# Minibinder contacts with the strands and loops of TcpC

A tryptophan sits on one strand of the binding site of TcpC, a conjugative transposon protein from Robinsoniella sp. RHS, among hydrophobic strand residues and polar loops. The binder is a 71-residue miniprotein. All structures and binding effects described here are computed predictions, and none is measured.

Target sequence: MEYALKADQPDASTMVTDETSSKEIYSFLETFFKFMATGTTEELRYYTKSEVESLKGIYEFIRLDNVAIYQEKEGYQVFTDVWMQDVSTKAEILMQTSVTLVREQDRYVVSEINYGNGGIK

Starting binder: MSEVIMNIPLKNEVARVRVRMYRDGDRDVYYVETKNVRLIMIFPNVKLTPEEFRKTPIFLLRLRQLLEVLQ

The binder's fourth strand forms backbone hydrogen bonds with target E92, L94 and Y115 and packs against the tryptophan, W83. Its second helix lies over target L55, I58, Y59 and D86. Each round makes replacements in the parent sequence, the best design so far, and is judged against it.

## The target's N-terminus and the ends of the paired strand

Round 1 combines R27A, Y31H and V37A. Binder R27 hydrogen-bonds to target Y3 and forms a salt bridge with E92, binder Y31 bonds to the Y3 backbone, and binder V37 packs against target Y115. The variant is predicted to perform better against the target and becomes the parent sequence. A27 and H31 make no steady contact, A37 only grazes the target, and binder V29, I40 and I42 lose their packing on Y3. These losses do not explain the gain, and no single replacement can yet take credit.

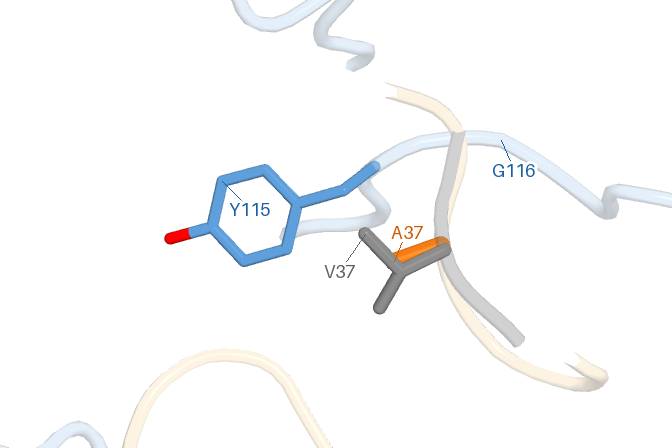
V37A near target Y115 and G116, with the old side chain in gray, the new one in orange and target residues in blue. Here and below, any dashes link polar atoms that lie close in one sampled model; the description keeps to bonds found in a majority of the models.

Round 2 makes the reversal H31Y, where the binder's histidine has no steady contact. Relative to the parent sequence, it weakens the predicted association and is dropped. The tyrosine packs against target M1 without regaining its hydrogen bond, so its bulk may be a poor fit beside the target's N-terminus.

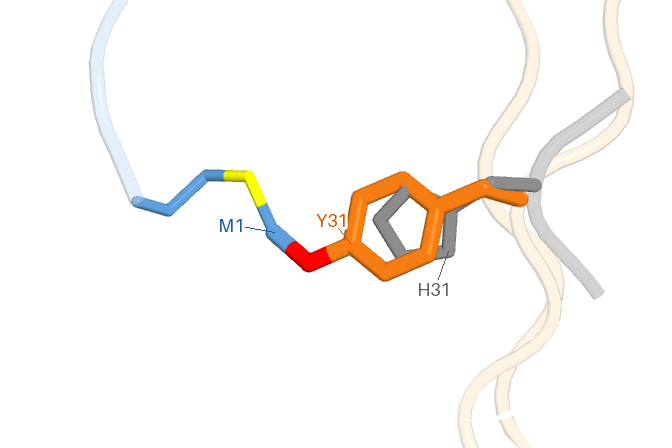
H31Y with target M1.

Round 3 tests F43W, at a binder strand position that packs against target A91. F43W is expected to improve binding and is carried forward. The tryptophan keeps A91 and also reaches target T89, probably because its larger ring covers more of the surface around these small residues.

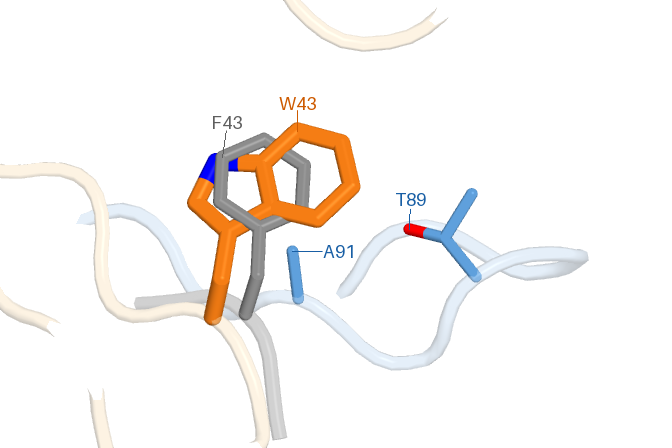
F43W with target T89 and A91.

Round 4 makes the reversal A37V in a binder loop, where alanine grazes target Y115, G116 and G118. The predicted verdict is a gain, and V37 joins the parent sequence. Valine only brushes Y115, so contacts say little, although its branched side chain may steady the loop. V37A is therefore unlikely to have driven the gain in round 1.

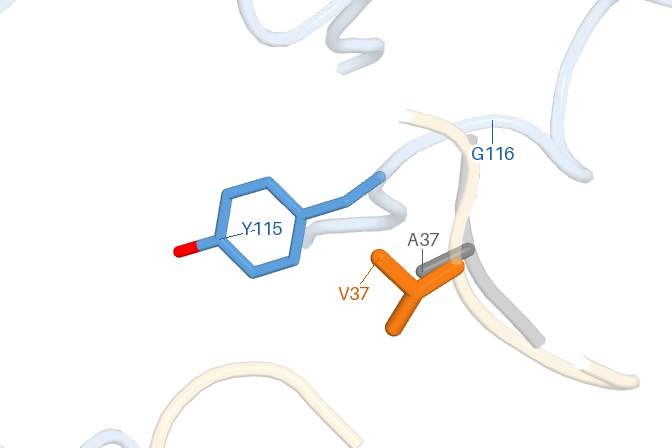
A37V with target Y115 and G116.

## The paired strand and its neighbors

Round 5 combines R38E, R62I and L66A. Binder R38 pairs through its backbone with target Y115 and packs against G116. Binder R62 packs against target I58 and D86, forms a salt bridge with D86 and hydrogen-bonds to S88, while binder L66 contacts target Y59 and I93. Carrying these replacements, the binder forms a far weaker predicted interaction, and they are discarded. The complex cannot be modelled reliably. Lost charge pairing and hydrophobic bulk are plausible causes, but their shares are unknown.

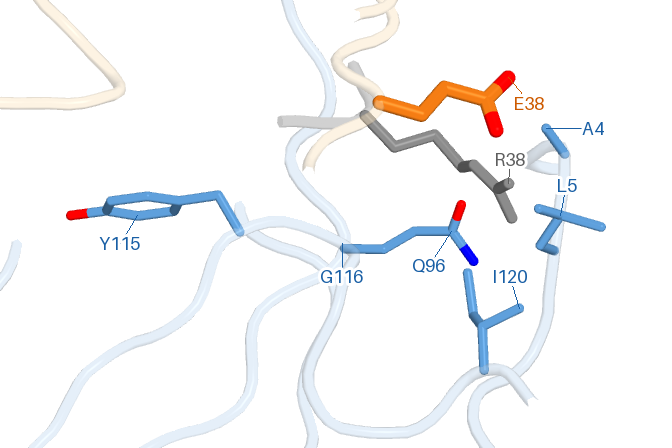
R38E, laid onto the earlier design's pose, with target residues including Q96, Y115 and G116.

Round 6 introduces L39V, P44K and E68N. Binder L39 lightly touches target L94 and M95, binder P44 packs against target K90 and A91, and binder E68 grazes target E53. In this variant the predicted interaction is preserved, and the parent sequence stays. V39 packs against M95, K44 has no steady contact, and N68 still grazes E53, which gains a salt bridge with binder K11. Gains and losses may cancel.

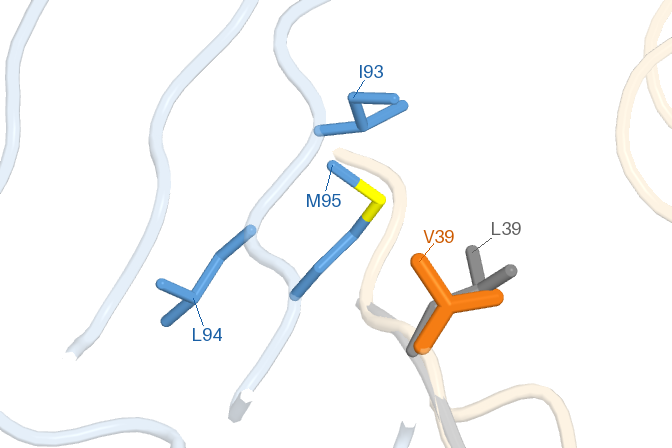
L39V with target I93, L94 and M95.

Round 7 brings together I40V, L48E and P50A. Binder I40 packs against target Y3 and L94 and pairs with the L94 backbone, whereas L48 and P50 have no steady target contact. The variant is predicted to perform on a par with the parent sequence and is not adopted. V40 keeps the same contacts, suggesting that a smaller branched side chain suffices. E48 and A50 stay clear of the target, while binder D24 and V29 pick up contacts with Y3.

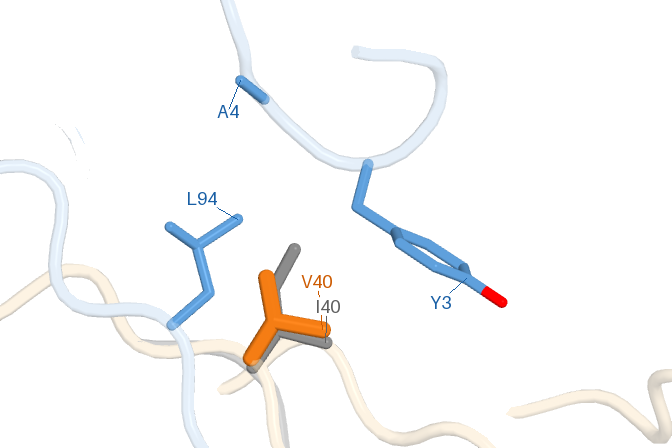
I40V with target Y3, A4 and L94.

Round 8 revisits H31Y, now alongside W43 and V37, with the binder's histidine still making no steady contact. The replacement greatly weakens the predicted association and is rejected. Tyrosine packs against target Y3, and binder V69 loses target S54. Again, a new contact at the target's N-terminus brings no benefit, though the contacts do not explain so large a loss.

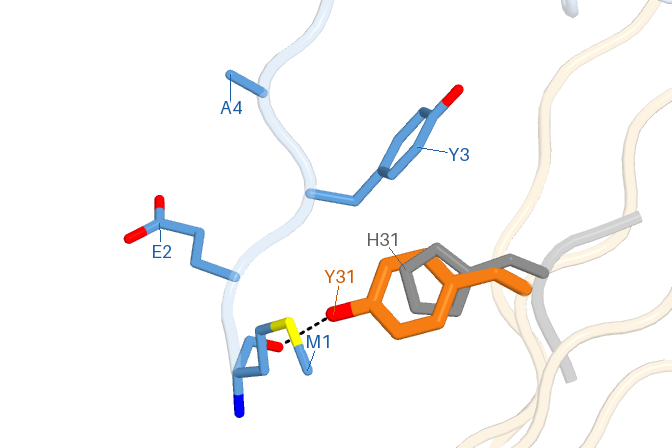
H31Y with target M1, E2, Y3 and A4.

Round 9 tests V37I, where the binder's valine brushes target Y115. It is expected to leave binding as is, so valine remains. Isoleucine packs more fully against Y115, which suggests that branching helps here but further size adds little.

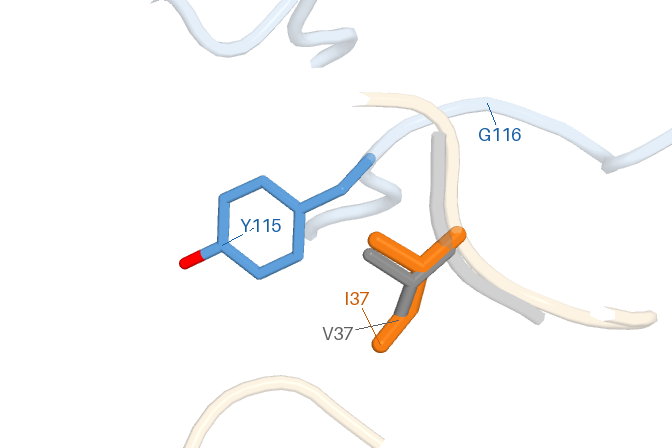
V37I with target Y115 and G116.

## The helix face and the loop around target D86

Round 10 combines Y22F, R38A and I58D. Binder Y22 grazes target M1, binder R38 contacts target Y115 and G116, and binder I58 packs against target T89. The predicted verdict is a large loss, and the set is discarded. A38 keeps the backbone bond but loses G116, while F22 and D58 make no steady contact. Binder P44, R62 and L66 each lose some packing, although L66 gains target L55. An aspartate near the target's D86 loop could be unfavorable, but its effect is not isolated.

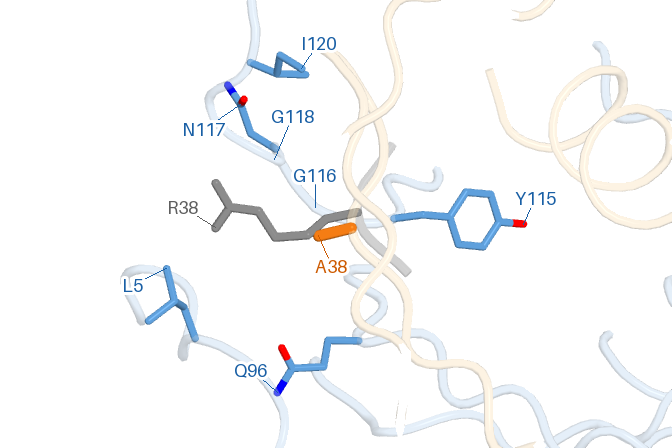
R38A with target residues including Q96, Y115, G116 and N117.

Round 11 makes I58L alone, at the binder helix position that packs against target T89. With leucine, the predicted interaction matches that of the parent sequence, which is retained. The T89 contact survives, presumably because leucine offers similar hydrophobic bulk.

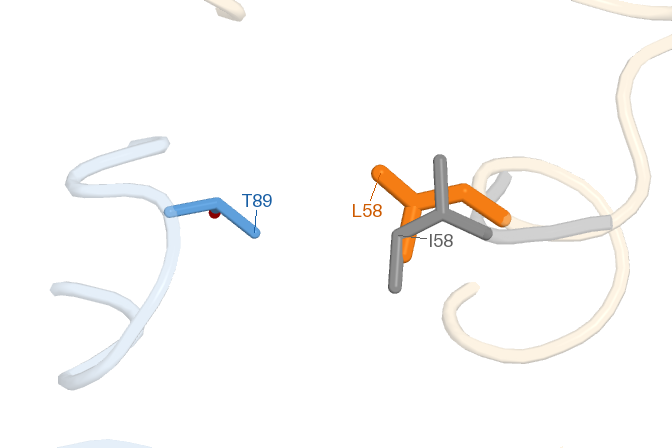
Binder I58L with target T89.

Round 12 tests R62V, replacing the binder arginine that engages target I58, D86 and S88. In this variant the predicted interaction is greatly weakened, and arginine stays. Valine only skims target Y59, D86 and T89, and packing by binder P44 and Q65 is also lost. A short, uncharged side chain can supply neither the salt bridge nor the hydrogen bond, a likely cause that also fits R62I in round 5.

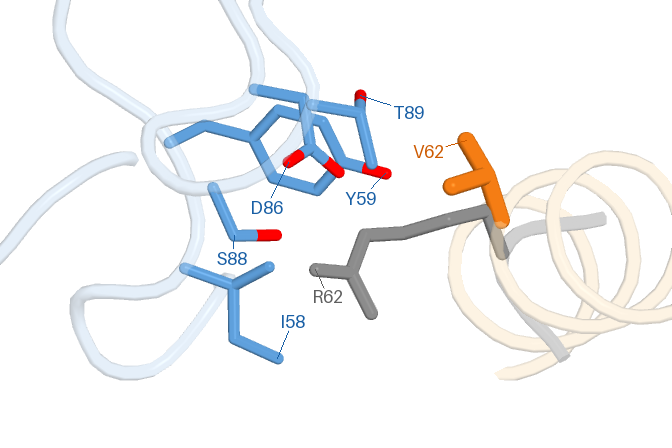
R62V with target I58, Y59, D86, S88 and T89.

Round 13 tests L70F, where the binder's leucine packs against target M95 and Y115. The L70F form is predicted to perform as well as the parent sequence and is not adopted. Phenylalanine adds target M36 and L55, and binder R62 gains target Y59, but binder V69 loses target S54. The patch appears to accommodate a ring without rewarding it.

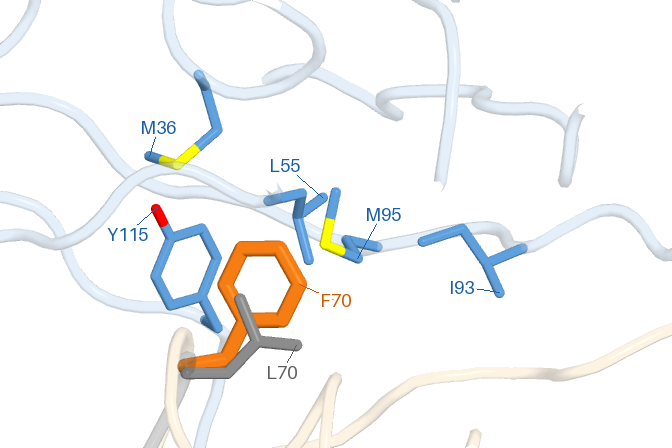
L70F with target M36, L55, I93, M95 and Y115.

## The binder's sheet and the ends of its helix

Round 14 combines A27R, Y30F and H31Y, at binder positions with no steady target contact. Together they leave the predicted association unaltered and are not carried forward. R27 hydrogen-bonds to target Y3, Y31 bonds to its backbone and packs against L5, and F30 makes no steady contact. Binder R38 gains a bond to the backbone of target N117. The cost of Y31 thus seems to depend on its neighbors, perhaps because R27 helps position Y3, although Y30F may contribute.

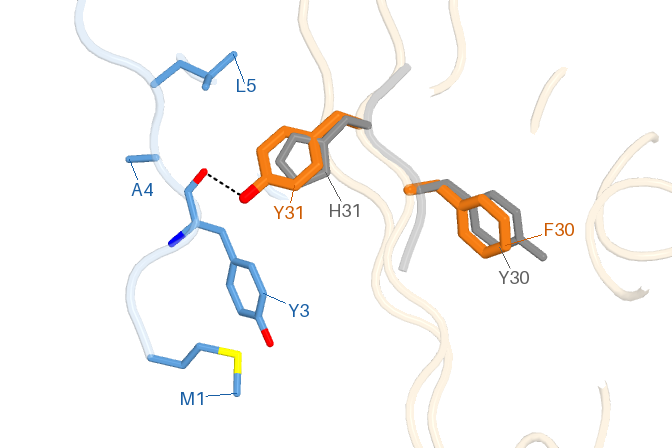
H31Y and Y30F with target M1, Y3, A4 and L5.

Round 15 introduces Y22I, N36Q and L39M. All replace light contacts: binder Y22 with target M1, binder N36 with target Y115 and N117, and binder L39 with target L94 and M95. The set is expected to weaken binding greatly and is dropped. I22 has no steady contact, and Q36 and M39 remain marginal. Binder V37 gains packing on Y115, while binder I58 and V69 lose target T89 and S54, respectively. These modest shifts do not readily explain the result, which might involve the binder's own fold.

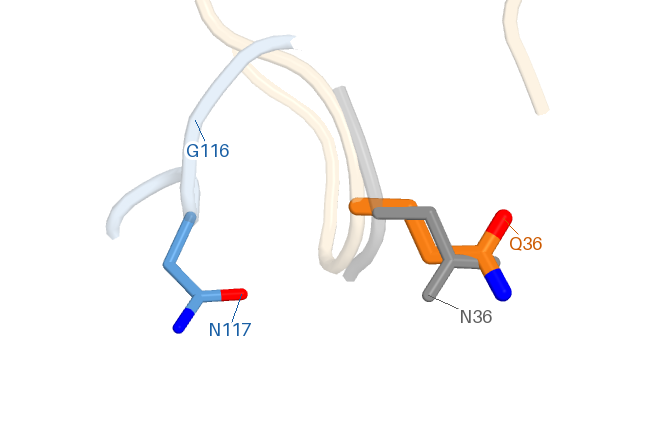
N36Q with target G116 and N117.

Round 16 combines H31P, R38F and I42K. Binder H31 has no steady contact, R38 engages target Y115 and G116, and I42 packs against target W83 and pairs with the E92 backbone. The predicted verdict is a large loss, with no dependable model of the complex, and the parent sequence stands. Proline may disrupt its strand, and lysine puts a charge where a hydrophobic side chain met W83, but no individual cause is established.

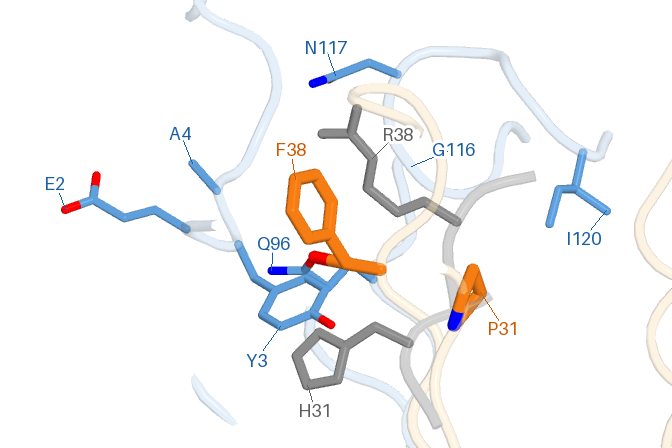
R38F and H31P with target residues including Y3, Q96, G116 and N117.

Round 17 tests L70M, at the binder leucine lying against target M95 and Y115. Carrying methionine, the binder matches the parent sequence in predicted interaction, so leucine stays. Both contacts persist amid small shifts elsewhere, consistent with a patch that accepts varied hydrophobic shapes.

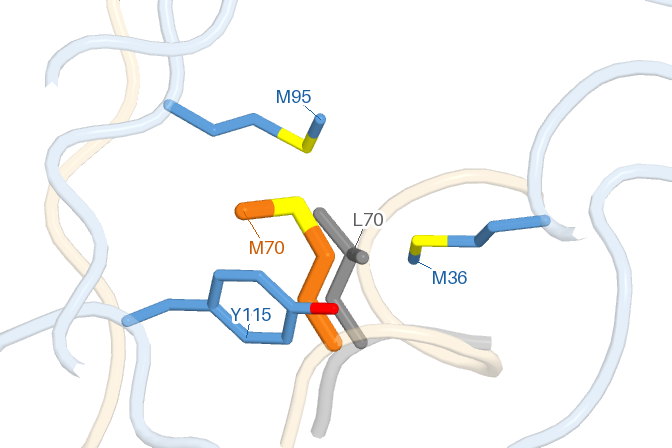
L70M with target M36, M95 and Y115.

Round 18 makes I58S, replacing the binder isoleucine that packs against target T89. The predicted interaction is weakened, and the variant is rejected. Serine makes no steady contact, and binder V69 loses target S54. With the leucine and aspartate variants, this suggests that T89 is best covered by a sizeable nonpolar side chain.

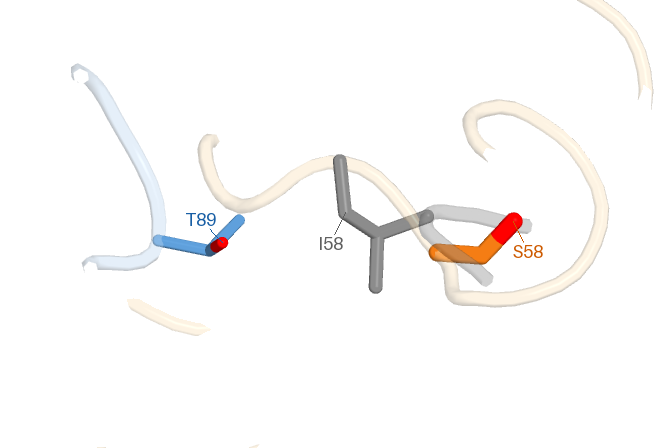
Binder I58S with target T89.

Round 19 tests L39I, where the binder's leucine lightly touches target L94 and M95. This form is predicted to perform on a par with the parent sequence, which is kept. Isoleucine packs against M95, as valine does in round 6, but that contact apparently adds little.

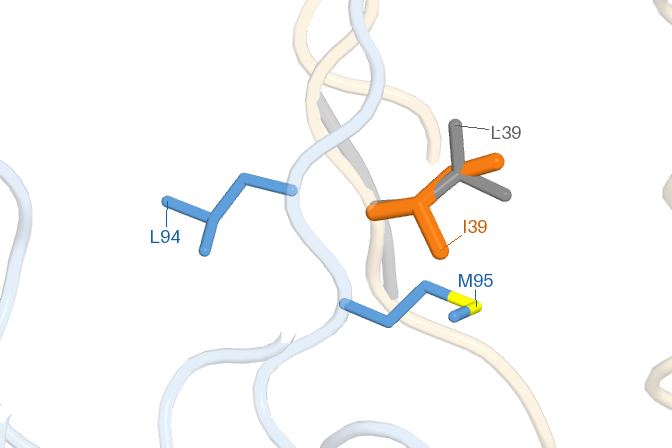
L39I with target L94 and M95.

## What the target wants from a binder

The best design is the round 4 sequence, which differs from the start by R27A, Y31H and F43W. It is predicted to bind far better than the start, with a confidently modelled interface.

Final binder: MSEVIMNIPLKNEVARVRVRMYRDGDADVYHVETKNVRLIMIWPNVKLTPEEFRKTPIFLLRLRQLLEVLQ

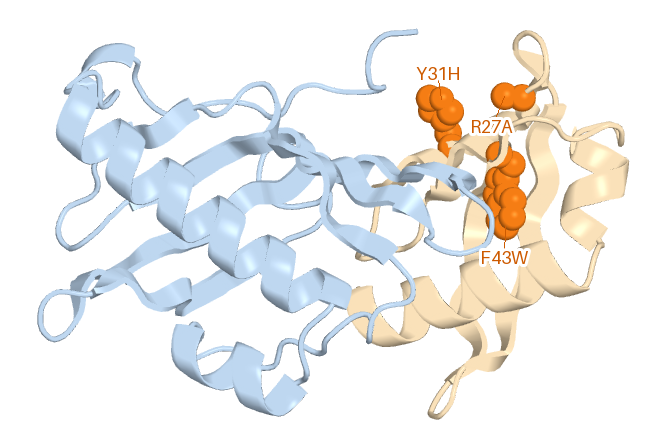
The final complex, with the target in pale blue, the binder in pale orange and side chains that differ from the start as orange spheres.

The predictions favor a binder strand whose positions 38, 40 and 42 pair with the backbone of target Y115, L94 and E92. Its hydrophobic side chains meet the target: I40 on Y3 and L94, M41 on I93, and I42 on W83. Tryptophan is preferred to phenylalanine at binder position 43, over target T89 and A91, and valine or isoleucine suits position 37. Keeping R38 is prudent, since every variant lacking it fares far worse, though each carries other replacements too.

On the binder's helix, the predictions favor arginine at 62, reaching target D86 and S88, and isoleucine or leucine at 58, against target T89. Binder L66 covers target Y59 and I93, and V69 lies over target E53 to L55. Leucine, methionine or phenylalanine serves at 70, against target M95 and Y115.

The predictions disfavor a short nonpolar residue at binder position 62, a small polar one at 58, and tyrosine at 31 unless its neighbors change too. Extra contacts, particularly at the target's N-terminus, do not by themselves raise predicted affinity.